A binder at this site had to deal with two kinds of chemistry side by side: a helix bearing acidic residues, whose charges are costly to take out of water, and neighboring strands that expose nonpolar side chains. The target was the single-stranded DNA-binding protein of an Actinomycetota bacterium, and the binder was a nanobody. All structures and binding effects described here were predicted by computation, not measured in a laboratory.

Target sequence: MADNTITLVGNLTRDPELRFTANGRAVASFGIAVGRRYQVNGEWQEQTSYFNVTAWGDLGENAAASLSKGTRIVVTGRLEQREYTTREGDKRTAIDVIADELGPSPRR

Starting nanobody: EVQLVESGGGLVQTGDSLRLSCAASGSGVSLASVAWFRQAPGKQRELVARVAKADLIYYADFAKVRFTISRDTAKQTVYLQMSSLRPEDTAVYYCAVFQGDDDYWGQGTQVTVSS

Backbone model:
């Protein structure tokens, strides 16, 4: 079965939150800030995109144990769409990154 | 393969304390990620306490004050110290070990708390 793939490089926006399912499986959640620089008329501009990252199982536990707000990482994984309803009753969609691998980014 | 055997359950009275043990055996067993769960008759299994990697410890709300999870890696054993037991703590208690993509579970030990 083919799946989509994505690679992101960026910085954690908060410490990972570690939770556990009823069957004991770990899941870690955090945000990643992905920056992009480009020039407009000789002036540098920066645009930041934010993604929700979910890491399951051992990967999730390892993320919670080793990563913190501001850590720069490389994420590989897939995109998953979910629907939710706001408190006001509006239906919305969100895109989550489901991580397959996480690693430090040595570029710093 | 990891094998887990719980012990220490039994019939006790309200207010009593009880220490559950979970002996782990098998090649390559790691107690870095372990948990106690419980299941009362007719109820879904629920987390009691979890030790995650880097010694992160989590407790269910009902267990935060009264129960303590611990490990003795030299003996390859996981413990649950339960105090101030109540009738609603009556359940089968299971230990679990999580390694990679695998989870291992014991057979359970019955705890019965009489009023």
């Amino acid at each position: 079965m083919a799946d989509n793939t994505i690679t992101l490089v960026g910085n954690l926006t908060r410490d990972p939150e570690l939770r556990f399912t009823a069957n004991g499986r770990a899941v870690a959640s955090f945000g990643i800030a992905v920056g992009r620089r480009y020039q407009v008329n000789g002036e540098w501009q920066e645009q930041t995109s934010y993604f929700n990252v979910t890491a399951w199982g051992d990967l999730g536990e390892n993320a919670a144990a080793s990563l913190s707000k501001g850590t720069r990482i490389v994420v590989t994984g897939r995109l998953e769409q979910r629907e939710y309803t706001t408190r006001e009753g509006d239906k919305r969609t969100a895109i989550d990154v489901i991580a397959d691998e996480l690693g430090p980014s040595p570029r710093r | 393969e990891v094998q887990l055997v719980e012990s220490g359950g039994g019939l006790v009275q309200t207010g009593d304390s009880l220490r559950l043990s979970c002996a782990a055996s098998g090649s390559g067993v790691s107690l870095a990620s372990v948990a106690w769960f419980r299941q009362a008759p007719g109820k879904q299994r629920e987390l009691v306490a979890r030790v995650a990697k880097a010694d992160l410890i989590y407790y269910a709300d009902f267990a935060k004050v009264r129960f303590t999870i611990s490990r003795d890696t030299a003996k390859q054993t996981v413990y649950l110290q339960m105090s101030s037991l109540r009738p609603e703590d009556t359940a089968v208690y299971y230990c679990a070990v999580f390694q990679g993509d695998d989870d291992y579970w014991g057979q359970g030990t019955q705890v019965t708390v009489s009023s």

Residues are numbered sequentially along each chain, not by an antibody scheme. On the target, the helix supplied Asp58, Glu61, Asn62, Ala64 and Ala65, the strands supplied Leu18, Phe20 and Gly24, and a loop supplied Ala22 and Asn23. Each candidate made one change to the current lead, initially the starting nanobody.

R50I sharply diminished predicted affinity relative to the current lead. Arg50, in the binder's CDR2, had rested against the target's Phe20, hydrogen-bonded to the Gly24 backbone and formed a salt bridge with Glu61. Isoleucine can make neither polar interaction, which probably explains why no reliable bound arrangement emerged.

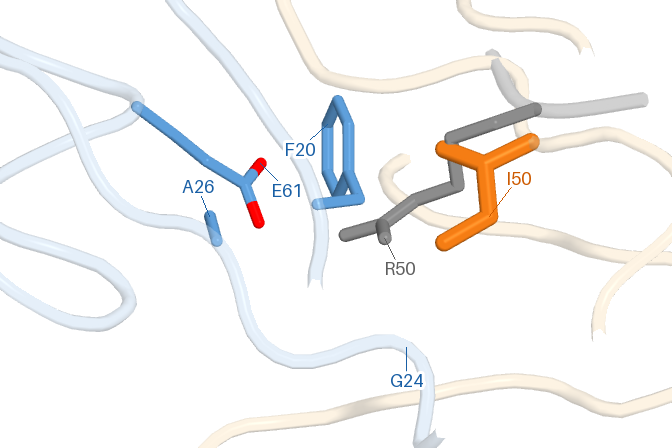
R50I is shown with target Phe20, Gly24, Ala26 and Glu61, with the old side chain in gray, the new one in orange and target residues in blue. In every panel, a dashed line is a polar contact in that particular model; some don't hold up in repeat predictions, and the text doesn't count them.

Carrying Y58Q, the binder was greatly impaired in modelled binding. Its CDR2 residue Tyr58 had lain against the target's Leu18 and Phe20. Glutamine offered that oily patch a flexible polar group in place of a ring, presumably a poor match, and the complex could not be modelled with confidence.

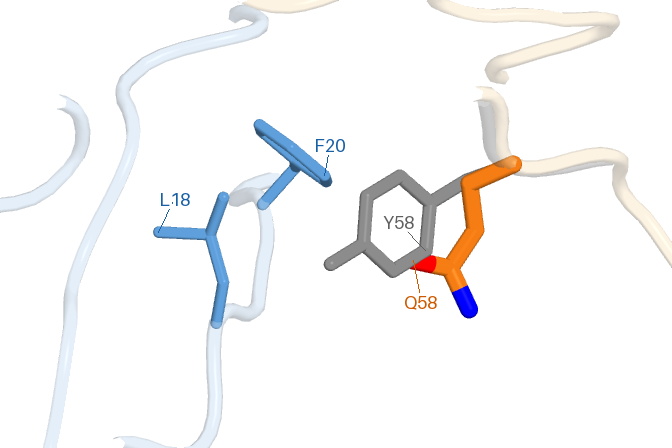
Y58Q, laid onto the earlier design's pose, is shown with target Leu18 and Phe20.

For predicted binding, A54M was detrimental. Ala54 in CDR2 had met the target's Ala65, a contact between two very small side chains. The candidate's placement was uncertain, but methionine may have been too long for the space.

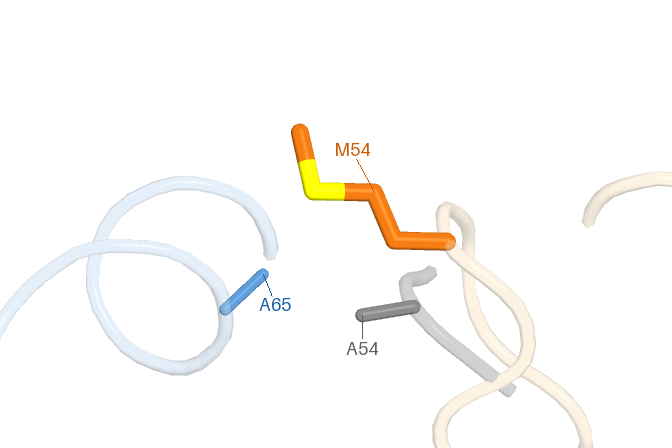
A54M is shown with target Ala65.

With F98L in place, the target was predicted to be engaged less well than by the current lead. Phe98 in CDR3 had covered the target's Gly24, whose lack of a side chain leaves the backbone open to a flat ring. Leucine, nonpolar but smaller and branched, yielded no dependable model and probably covered that surface poorly.

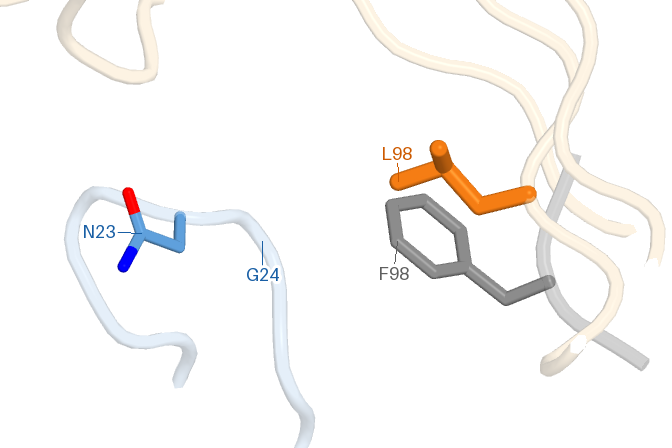
F98L is shown with target Asn23 and Gly24.

K53Y brought a steep fall in computed affinity. Lys53 in CDR2 had made a salt bridge to the target's Asp58 and a hydrogen bond to Asn62, while touching Glu61 and hydrogen-bonding to it through the backbone. Tyrosine left the binding geometry unresolved, likely because a rigid, neutral ring could not replace a flexible cation beside this acidic helix.

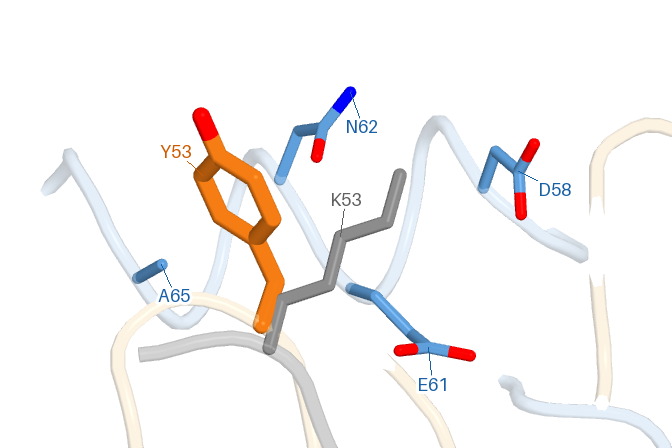
K53Y is shown with target Asp58, Glu61, Asn62 and Ala65.

The binder carrying L56S was weaker in predicted binding. Leu56 in CDR2 had only grazed the target's Ala64, yet serine gave no trustworthy complex. So slight a contact hardly explained the loss, though nonpolar bulk here may have mattered.

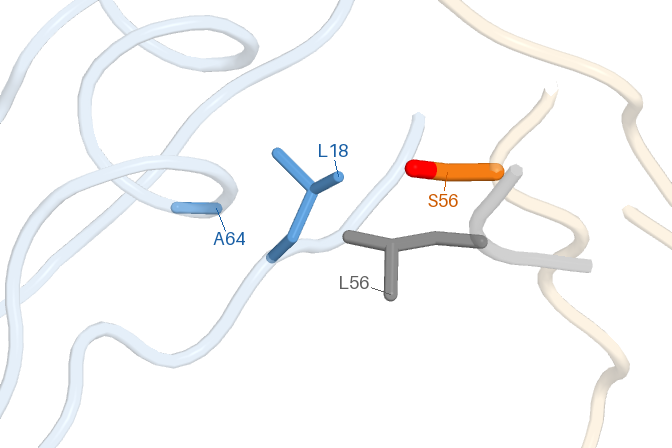
L56S is shown with target Leu18 and Ala64.

F98P was strongly detrimental to modelled binding, and the binder found no well-defined position. Proline removed the ring that had covered the target's Gly24, and its constrained backbone may also have distorted the approach to CDR3.

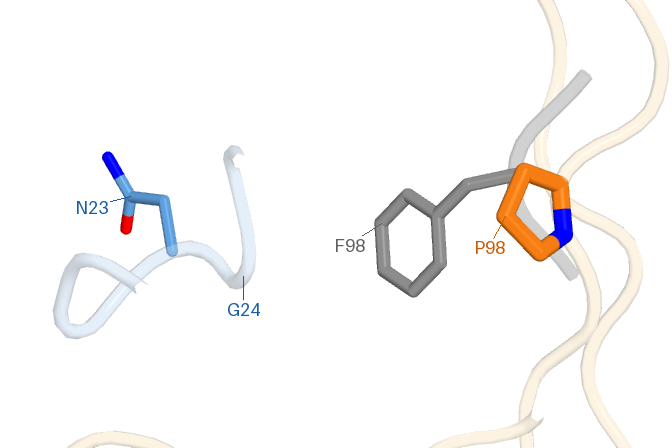
F98P is shown with target Asn23 and Gly24.

With L56I, the binder was predicted to engage the target far better, and this candidate became the current lead. Where leucine had just brushed the target's Ala64, isoleucine nestled against both Ala64 and Leu18. The two side chains are isomers, so the gain probably came from shape, with branching nearer the backbone bringing carbon between strand and helix. It came even though the binder's Arg45 lost its hydrogen bond to target Asn23 and its Tyr58 lost contact with Leu18.

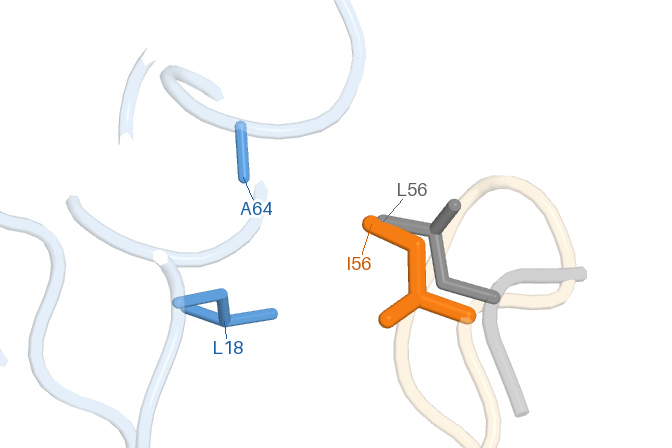
L56I is shown with target Leu18 and Ala64.

S33T left predicted affinity far below that of the new lead. Ser33 in CDR1 had hydrogen-bonded to the target's Glu61. Threonine keeps the hydroxyl, yet no convincing complex formed in the model, perhaps because the added methyl crowded the site or turned the hydroxyl away.

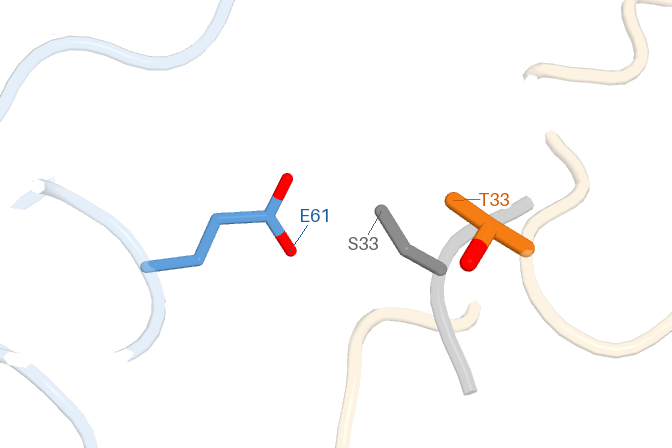
S33T is shown with target Glu61.

Carrying A52L, the binder was severely impaired in computed binding. In the current lead, CDR2 residue Ala52 sat against both Phe20 and Glu61 of the target. Leucine could not be placed reliably, which suggested that this gap had room for little more than a methyl group.

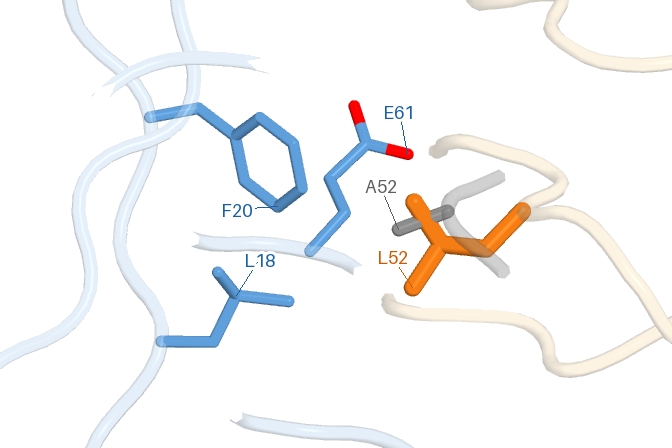
A52L is shown with target Leu18, Phe20 and Glu61.

For predicted binding, R50K was highly detrimental, and the bound orientation became uncertain. Lysine kept the positive charge but lacked arginine's flat guanidinium group, with its several hydrogen-bond donors. Taken with the isoleucine result, this suggested that the binder needed arginine's reach and shape to serve the target's Phe20, Gly24 and Glu61 at once.

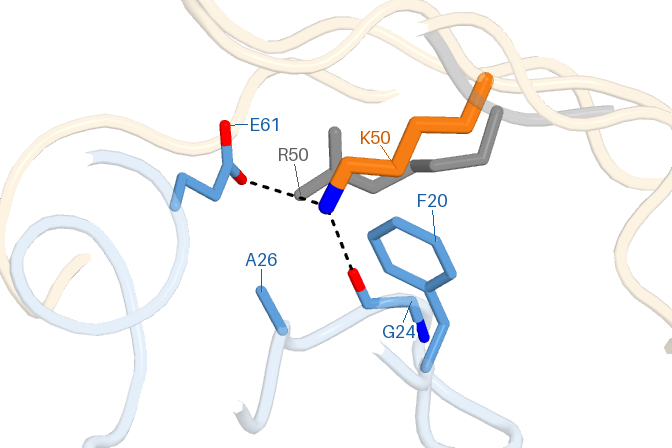
R50K is shown with target Phe20, Gly24, Ala26 and Glu61.

With I56K in place, modelled engagement of the target was much worse. Isoleucine had fitted against the target's Leu18 and Ala64, whereas lysine only skimmed Ala64 and Ala65. The binder's Ala52 lost target Phe20, its Phe37 moved from Asn23 to Ala22, and its Arg45 gained hydrogen bonds to Asn23 and the Ala22 backbone. Those additions evidently did not make up for the lost nonpolar fit.

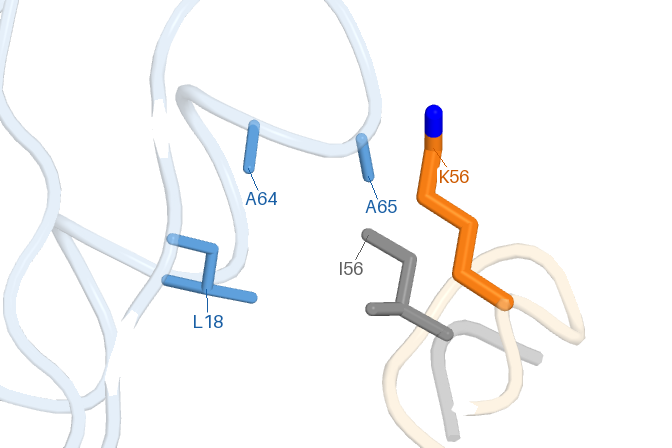
I56K is shown with target Leu18, Ala64 and Ala65.

Y58V greatly lowered predicted affinity. Valine touched the target's Leu18 and Phe20, where the lead's tyrosine touched only Phe20, and the binder's Leu47 also reached Phe20. Its Phe37 shifted from target Asn23 to Ala22, whose backbone gained a hydrogen bond from Arg45. However, the binder's Ser33 and Ala52 both lost target Glu61. Since glutamine had also fared badly, the aromatic ring may have helped seat the binder against the helix.

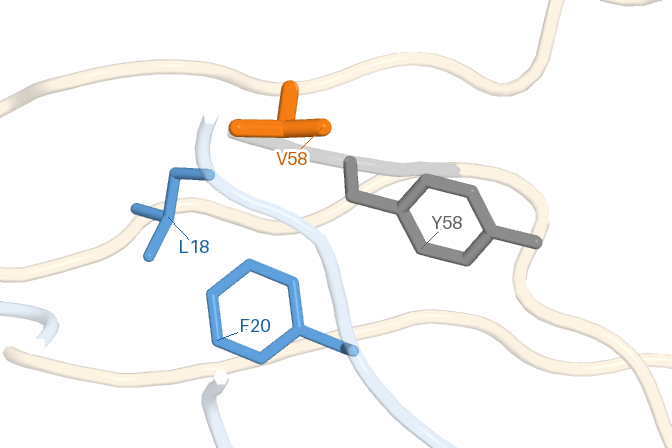
Y58V is shown with target Leu18 and Phe20.

Carrying F98W, the binder improved in predicted binding, and it became the current lead with Ile56 retained. Tryptophan lay over the target's Gly24 as phenylalanine had, and the binder's Asp101 gained a hydrogen bond to the backbone of target Asp58. The broader ring, the new bond or both may have accounted for the gain.

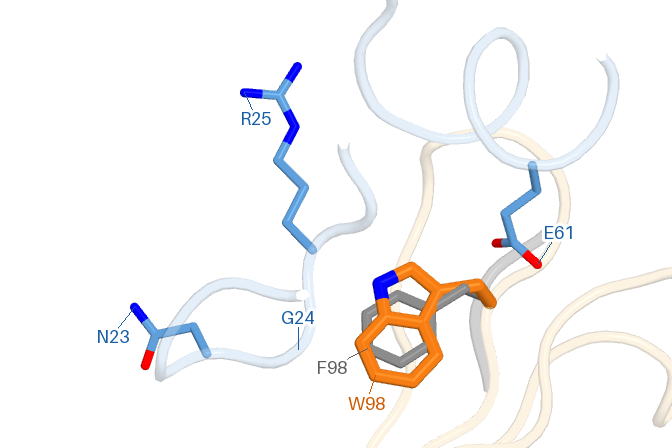
F98W is shown with target Asn23, Gly24, Arg25 and Glu61.

For computed binding, W98E was very damaging, and no credible complex was obtained. It exchanged the ring over the target's Gly24 for a carboxylate, which the nearby acidic helix may also have repelled.

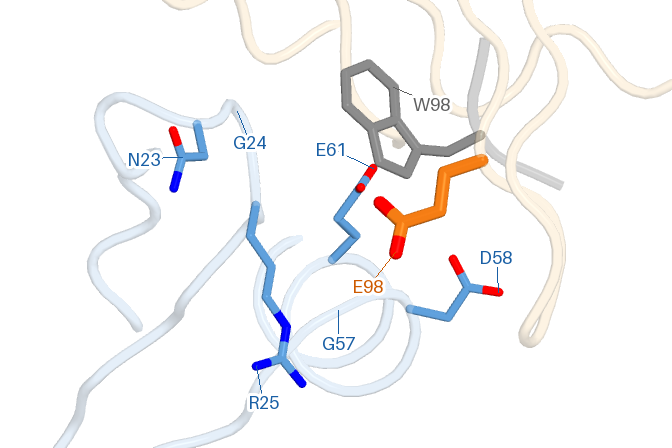
W98E is shown with target Asn23, Gly24, Arg25, Gly57, Asp58 and Glu61.

With W98S, the target was predicted to be held far less well, again without a settled binding mode. Serine is uncharged, so losing the cover over the target's Gly24 seemed harmful in itself. Across this position, aromatic rings had fared best.

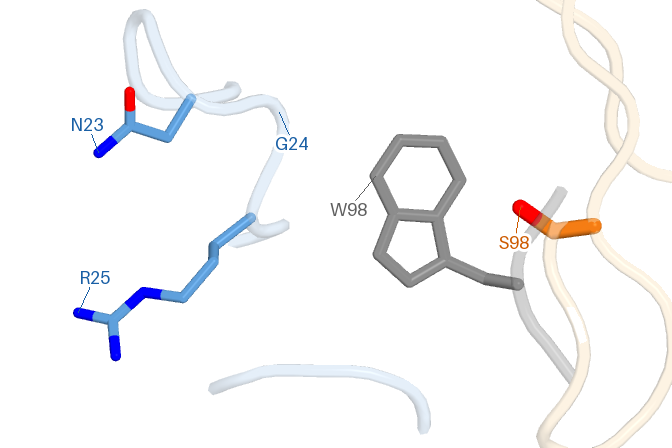
W98S is shown with target Asn23, Gly24 and Arg25.

K53R reduced predicted affinity relative to the current lead. Arginine kept the salt bridge to the target's Asp58 and the contacts with Glu61, but lost the hydrogen bond to Asn62. The binder's Asp101 also lost its bond to the Asp58 backbone, while Gly100 gained a backbone hydrogen bond to that target residue. Positive charge probably made arginine less costly than tyrosine, but lysine's compact tip appeared to fit best.

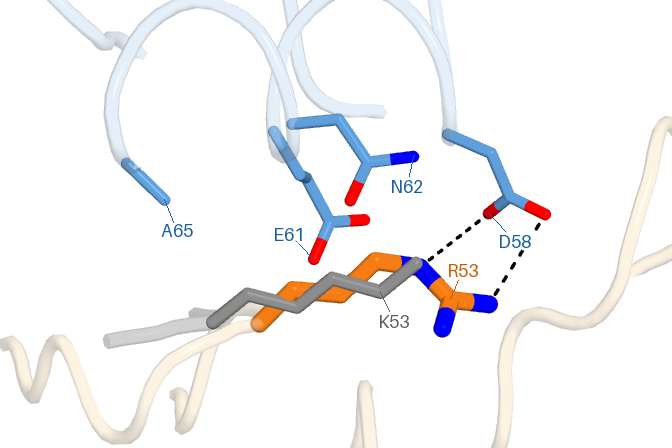
K53R is shown with target Asp58, Glu61, Asn62 and Ala65.

The best design overall carried L56I and F98W. It was predicted to bind far better than the starting nanobody, and its interface was modelled with confidence.

Final nanobody: EVQLVESGGGLVQTGDSLRLSCAASGSGVSLASVAWFRQAPGKQRELVARVAKADIIYYADFAKVRFTISRDTAKQTVYLQMSSLRPEDTAVYYCAVWQGDDDYWGQGTQVTVSS

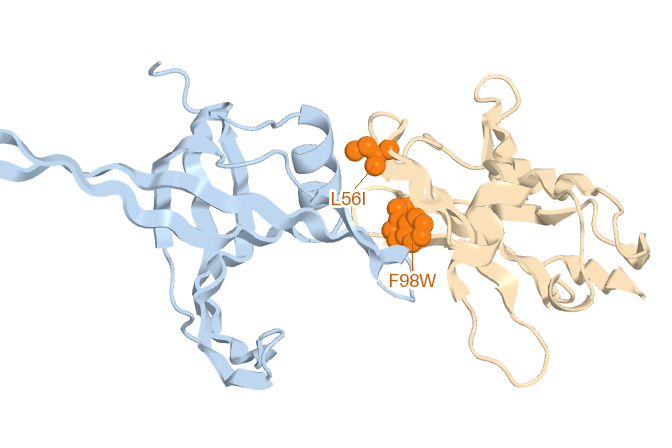
The whole final complex is shown with the target in pale blue, the binder in pale orange and the side chains that differ from the start as orange spheres.

The predictions favored a binder that met the acidic helix with precisely shaped polar groups: Arg50 and Ser33 for the target's Glu61, and Lys53 for its Asp58 and Asn62. On the uncharged surfaces, they favored the binder's branched Ile56 against target Leu18 and Ala64, its aromatic Tyr58 against Phe20, and a broad ring at position 98, best of all tryptophan, over Gly24. They argued against added bulk at the binder's Ala52 and Ala54, polar side chains at 56 or 98, and loss of the ring at 58. Even swaps that preserved a charge or a hydroxyl were disfavored at 33, 50 and 53, so this target appeared to ask for the matching shape as well as the matching chemistry.